Client: The target is phosphopantetheine adenylyltransferase from Mollicutes: MKTAIYPGSFNPFHNGHLNILKKAILLFDKVYVVVSKNINKSLDPDLQSRVKNIKNLIRDFNNVEIIINENKLTTTIAKELNASFIIRGLRSQTDFEYEIKYYDGFKSLYPNIEVIYFISDYDKRSLSSTILREIEFYKK

The starting nanobody, numbered sequentially, is: QVQLQESGGGLVQPGGSLRLSCAASGDISSYEALGWYRQSPGKQRELVATIILLVGIYHVYSVKGRFTISRENAKNAWYLQMNSLKPEDTGVYYCHAYSRDRGHSWGQGTQVTVSS

Predicted structure:
């Protein structure tokens, strides 16, 4: 049985995340969408609405379950769920540079974990690029 | 928008120490990584250290064991303790925050110069 986790804050879960999840469910018997509580805040009032939104978007998928991560390391969640795979998406060269560091961190804590990277479809990559364009415009 | 401001740079002799501080104004709660980059003259900006939330701490190999990144809980600040400084550590140091949904935020940089 091949089990994977798909971790993130998902604030909000958007079509870019859904794009990656749809690719993952074709490969794995079970995918856990791990929604992380925002550890930078003492409270996370949007957590339940984020979970509800994800539930609505995945209701037709038979092999997906949502897990809330209060404050555990991603590799700890993977071990507890008996998951041997972490799913990550790639949208840009900048994402890739940070994903190498994520991979190194995951492997250092759970050497038998595998990390599967899916490249986002072209029309989904711009979701973070809009923020970068605005930042560059503001600097001019 | 989050604004980041470095402090603690300066001139130091080889073998010396400096502590850089990054203060953030605004809400950093959505960022996934908080860290430090540096740029030496004529070179590209490179990652020095980062705290990747829920994953761990990364230091680039050339500073491992000499530099320590840290963050106080619930504070809008993070730090780079730099020990056993070498001339090759000379450069402009930028604090940095990153998330996949918000991209990169950068400080304006602080000069660190290591020379006798």

Consultant: All structures and binding effects here are computed, not measured.

Client: How does glycine in place of the binder's Val55, in CDR2, alter the interaction?

Consultant: It is predicted to weaken it. Valine rests against the target's Tyr102, Gly105 and Phe106, whereas the variant has no reliable pose. Glycine probably leaves that hydrophobic patch uncovered and loosens the loop.

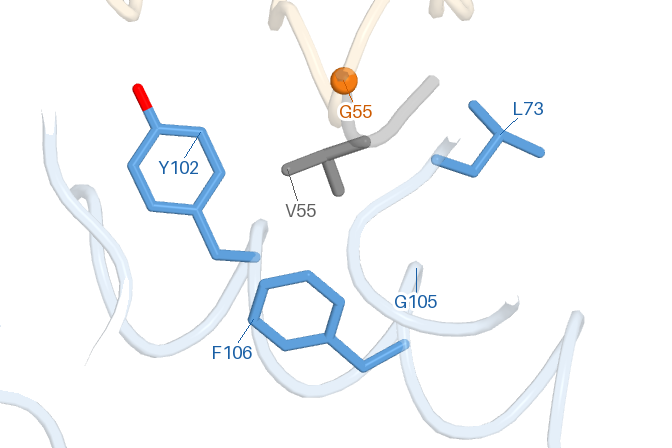
Glycine in place of Val55 near the target's Tyr102, Gly105 and Phe106, with the old side chain gray, the new residue orange and the target blue. Only one of the repeated predictions is pictured each time, with dashes for its possible hydrogen bonds; the text follows the consensus of the predictions, so the two can differ.

Client: Does tryptophan in place of our Tyr98, in CDR3, make a poorer binder than the parent?

Consultant: No, a better one by prediction, and it becomes the parent. Tyrosine hydrogen-bonds to the target's Asp95 and touches the target's own Tyr98. Tryptophan gives up that bond but covers both Thr94 and Tyr98, so the broader ring seems to repay the loss.

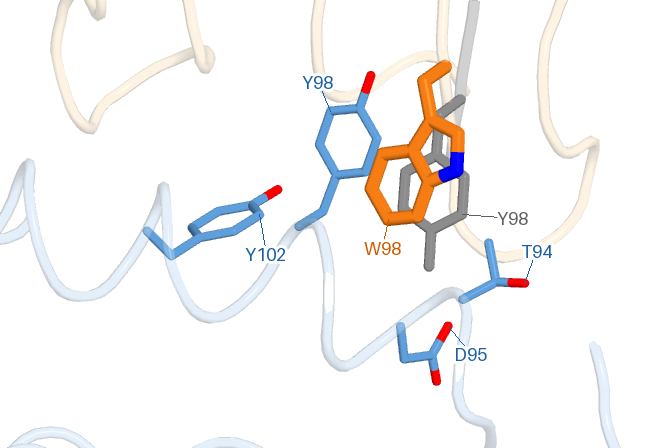
Tryptophan in place of the binder's Tyr98, beside the target's Thr94, Asp95 and Tyr98.

Client: Does tyrosine in place of Leu54, in CDR2, improve recognition?

Consultant: No, predicted recognition is about the same, so leucine stays. Both touch the target's Ile39 and hydrogen-bond through their backbone to Thr74. Tyrosine adds contacts with Ser36, Lys37, Asn69 and Asn71 to no net benefit, suggesting that the backbone matters more here.

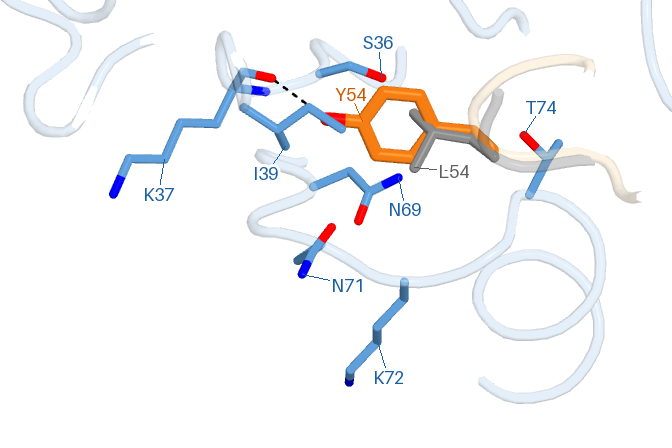
Tyrosine in place of Leu54, among the target's Ser36, Ile39, Asn71 and Thr74.

Client: Would proline in place of Asp27 in CDR1, with serine in place of Arg100 in CDR3, improve our hit?

Consultant: No, it is modelled as a lateral move, and the parent stands. The pose shifts, and proline meets the target's Leu43. Serine keeps the backbone bond to Arg91 but loses arginine's salt bridges to Asp95 and Glu99. It also removes a positive charge near the target's Arg88 and Arg91, which may compensate.

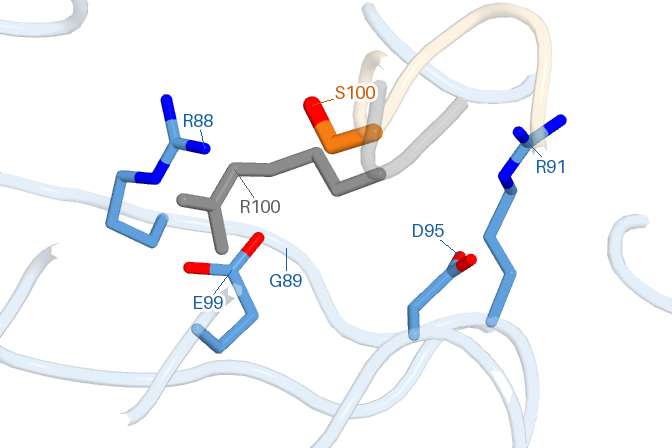
Serine in place of Arg100 near the target's Arg88, Arg91, Asp95 and Glu99, with the old binder laid onto the new pose.

Client: Gain, loss or neutral: asparagine in place of Ser30 in CDR1, and arginine in place of Ile52 in CDR2?

Consultant: A large predicted loss, with no trustworthy pose. Ser30 only grazes the target, but Ile52 lies against its Lys101 and Tyr102. A positive charge beside that lysine is a plausible culprit, though the replacements are not separated.

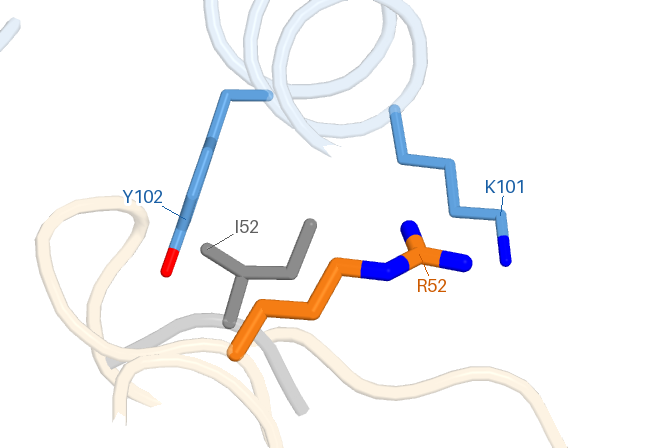
Arginine in place of Ile52, by the target's Lys101 and Tyr102.

Client: Up, down or flat: tyrosine in place of Trp98 and threonine in place of Arg102, both in CDR3?

Consultant: Predicted binding goes down, and the placement becomes uncertain. Giving up tryptophan's cover of the target's Thr94 and Tyr98 reverses the earlier gain. Arg102 hardly reaches the target's Thr130, but its replacement could contribute too.

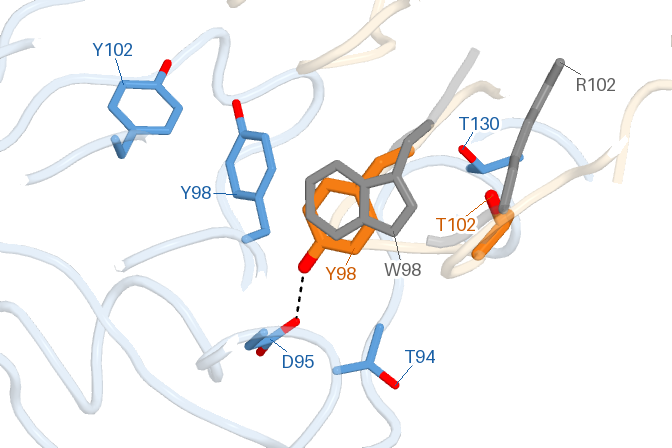
Tyrosine in place of Trp98 and threonine in place of Arg102, with the target's Thr94, Tyr98 and Thr130.

Client: What do alanine in place of Ile52 and proline in place of Leu54 do to the interaction?

Consultant: They sharply diminish it in the model, leaving no credible pose. Alanine offers less surface to the target's Lys101 and Tyr102, while proline lacks an amide hydrogen and could disrupt the backbone pairing with Thr74. Either might be responsible.

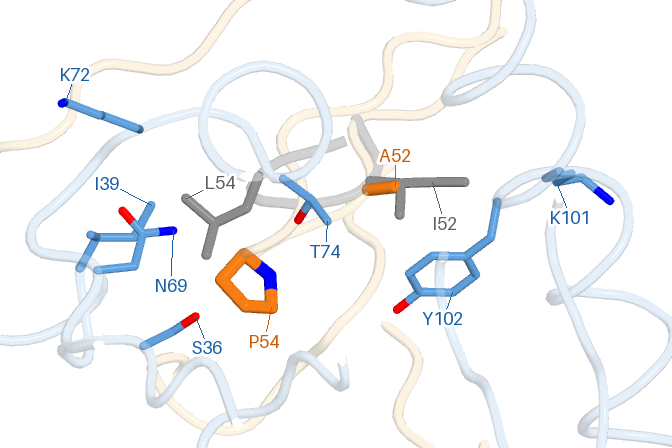
Proline in place of Leu54 and alanine in place of Ile52 near the target's Thr74, Lys101 and Tyr102, with the variant laid onto the parent's pose.

Client: Is the binder poorer with valine in place of Ser30, histidine in place of Arg100 and glutamate in place of Asp101?

Consultant: Yes, far poorer by prediction, and it cannot be placed reliably. Besides Arg100's salt bridges, the step disturbs Asp101 in CDR3, which pairs with the target's Arg91 and hydrogen-bonds along Ser128 to Thr130. Glutamate may be too long for that network, but nothing isolates it.

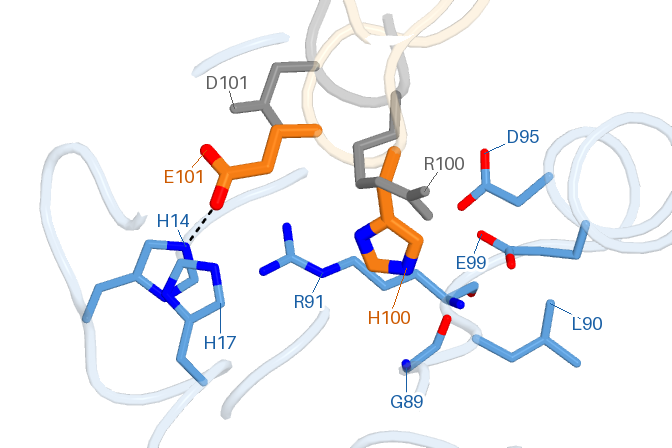
Histidine in place of Arg100 and glutamate in place of Asp101, near the target's His14, Arg91, Asp95 and Glu99.

Client: Does recognition improve with threonine in place of Asp27, serine in place of Leu53, methionine in place of Leu54 and tyrosine in place of Arg100?

Consultant: No, predicted recognition worsens greatly, with no settled pose. Asp27 and Leu53 are marginal contacts, so suspicion falls more on the other sites. Tyrosine cannot form salt bridges to the target's Asp95 and Glu99, but neither can the serine tolerated earlier, so bulk may be the problem.

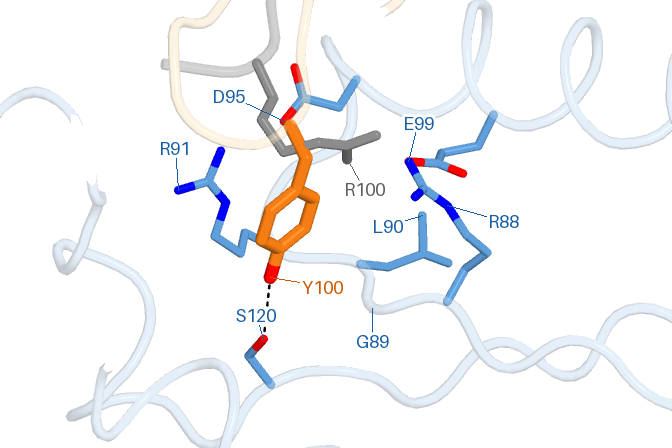
Tyrosine in place of Arg100, among the target's Arg88, Arg91, Asp95 and Glu99.

Client: Would our hit improve with tryptophan in place of Ser30, aspartate in place of Glu32, leucine in place of Ile52 and glycine in place of Arg102?

Consultant: Yes, a predicted improvement, and all four carry forward. In a shifted pose, Trp30 lies against the target's Ser9, Asn11, Asn38, Arg50 and Arg133, where serine made little contact. Asp32, also in CDR1, bonds to Tyr102 through its backbone instead of its side chain. Leu52 keeps isoleucine's partners, and Gly102 stays peripheral. The new aromatic surface is a likely contributor, though never tested alone.

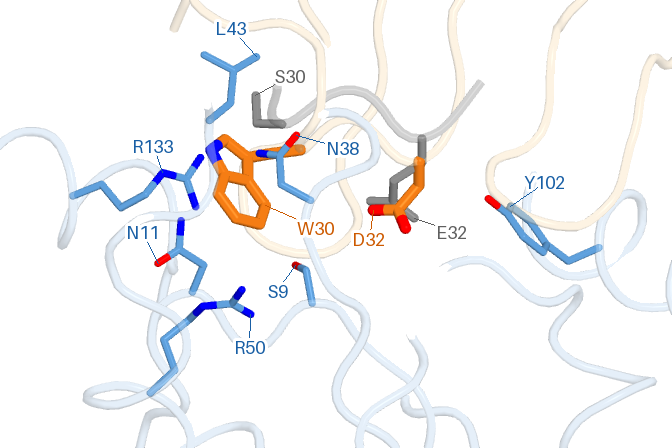
Tryptophan in place of Ser30 and aspartate in place of Glu32, with the target's Ser9, Asn11, Asn38, Arg50 and Tyr102.

Client: How would you label glycine in place of Ser29 in CDR1, with arginine in place of Leu53 and glycine in place of Leu54 in CDR2?

Consultant: A predicted gain, giving a new parent. Position 29 loses its hydrogen bond to the target's Asn38, while 53 and 54 keep their backbone bonds to Tyr102 and Thr74. Elsewhere, our Trp30 reaches Lys37, our Asn76 bonds to Asn40, and our Asp101 gains a salt bridge to Arg91. Perhaps the glycines let the loops settle better.

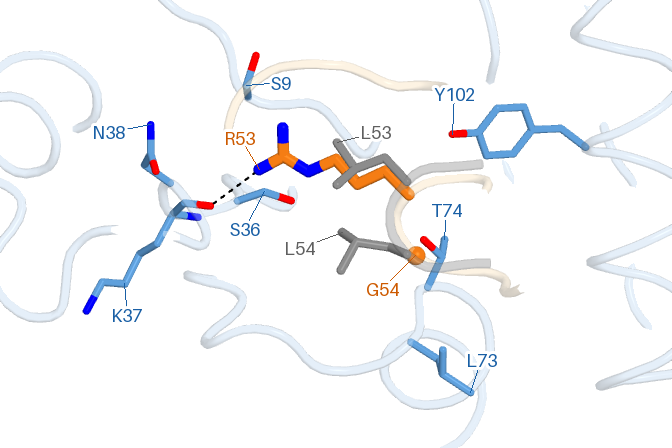
Glycine in place of Leu54 and arginine in place of Leu53, near the target's Lys37, Thr74 and Tyr102.

Client: Which way does binding move with tyrosine in place of Asp27?

Consultant: Down, in the prediction, so aspartate stays. It now hydrogen-bonds to the target's Asn38 and Asn40. Tyrosine keeps the Asn38 bond and touches Leu43, but loses Asn40, and our Trp30 loses contact with Lys37 and Asn38. The ring may crowd its neighbors.

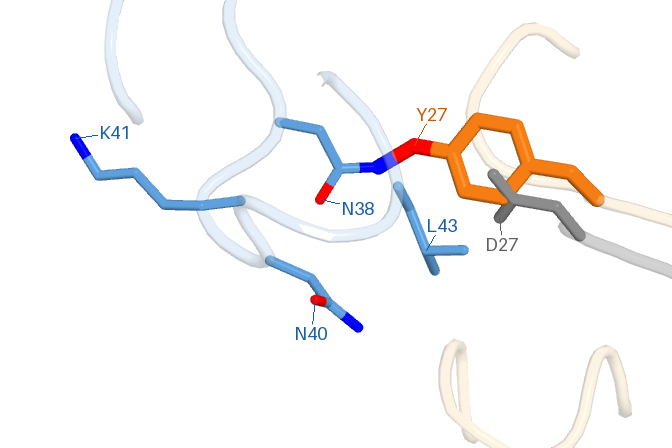
Tyrosine in place of Asp27, beside the target's Asn38, Asn40 and Leu43.

Client: How do proline in place of Ile57 in CDR2 and glutamine in place of His104 in CDR3 alter the interaction?

Consultant: They enhance it in the model, and both join the parent. Position 57 has no lasting target contact either way, and glutamine loses histidine's contact with the target's Thr94 and Tyr98. The contacts do not explain this gain.

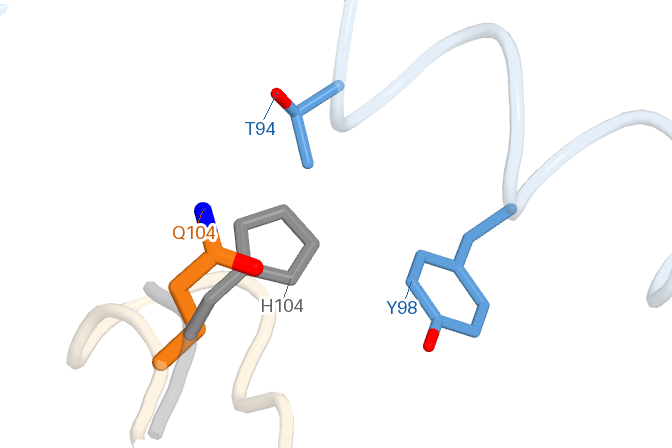
Glutamine in place of His104, near the target's Thr94 and Tyr98.

Client: Is the binder poorer with asparagine in place of Gly29, arginine in place of Leu52, lysine in place of Arg53 and proline in place of Gly102?

Consultant: Yes, predicted to be much poorer, with no dependable pose. In this parent, Gly29 pairs with the backbone of the target's Ile39 and Arg53 bonds to that of Lys37, so both contacts are at risk. Arginine at 52 again brings positive charge toward Lys101, which is suggestive but again not isolated.

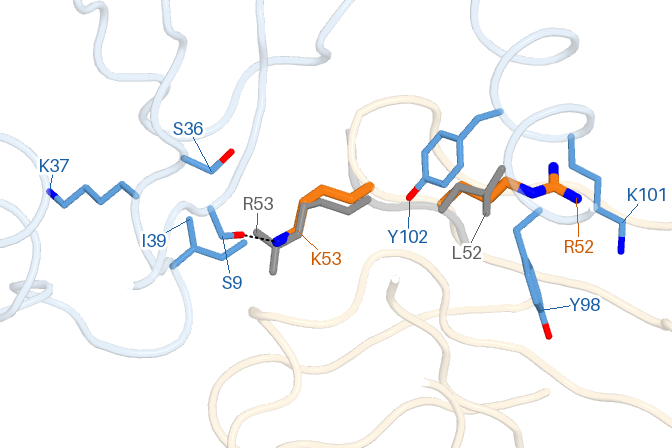
Lysine in place of Arg53 and arginine in place of Leu52, near the target's Lys37, Lys101 and Tyr102.

Client: Do serine in place of Arg53 and tyrosine in place of Trp98 improve recognition?

Consultant: No, predicted recognition is essentially unchanged, and the parent stays. Serine keeps the backbone bond to the target's Tyr102 but drops Lys37, and our Gly29 loses its pairing with Ile39. Tyrosine covers the target's Thr94 and Tyr98 while hydrogen-bonding to Asp95, so tryptophan's advantage may depend on context.

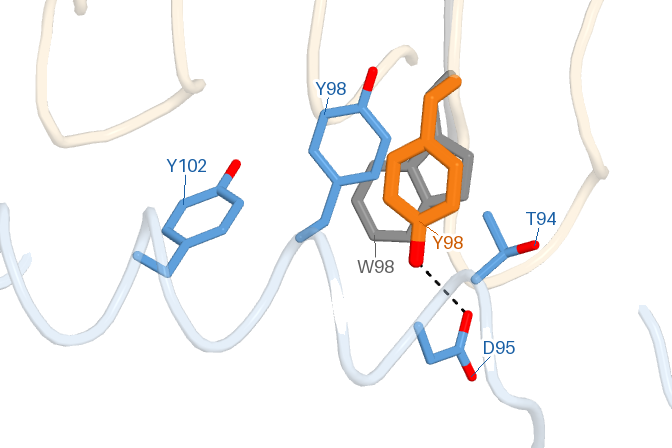
Tyrosine in place of Trp98, beside the target's Thr94, Asp95 and Tyr98.

Client: Which design is best overall?

Consultant: The current parent, with a confidently modelled interface and far better predicted binding than the start: QVQLQESGGGLVQPGGSLRLSCAASGDIGWYDALGWYRQSPGKQRELVATILRGVGPYHVYSVKGRFTISRENAKNAWYLQMNSLKPEDTGVYYCHAWSRDGGQSWGQGTQVTVSS

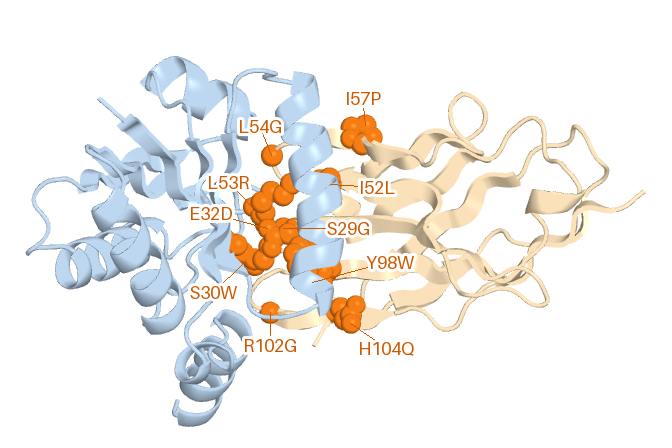
The whole final complex, with the target pale blue, the binder pale orange and side chains that differ from the start as orange spheres.

Client: What does this target want from a binder?

Consultant: The predictions favor hydrophobic cover along the target's helix from Thr94 to Phe106: an aromatic at binder position 98, preferably tryptophan, leucine or isoleucine at 52, and valine at 55. They also favor a design with Trp30 against the target's Ser9, Asn11 and Arg50.

The polar anchors are our Asp27 on the target's Asn38, our Asp101 among His14, His17, Arg91 and Ser129, and backbone bonds from Gly29 to Ile39 and Gly54 to Thr74. Our Arg100 pairs with Glu99 but appears less essential.

The predictions argue against glycine at 55 and tyrosine at 27. Less certainly, since these come only in combinations, they disfavor arginine or alanine at 52, proline at 54, rings at 100 and glutamate at 101.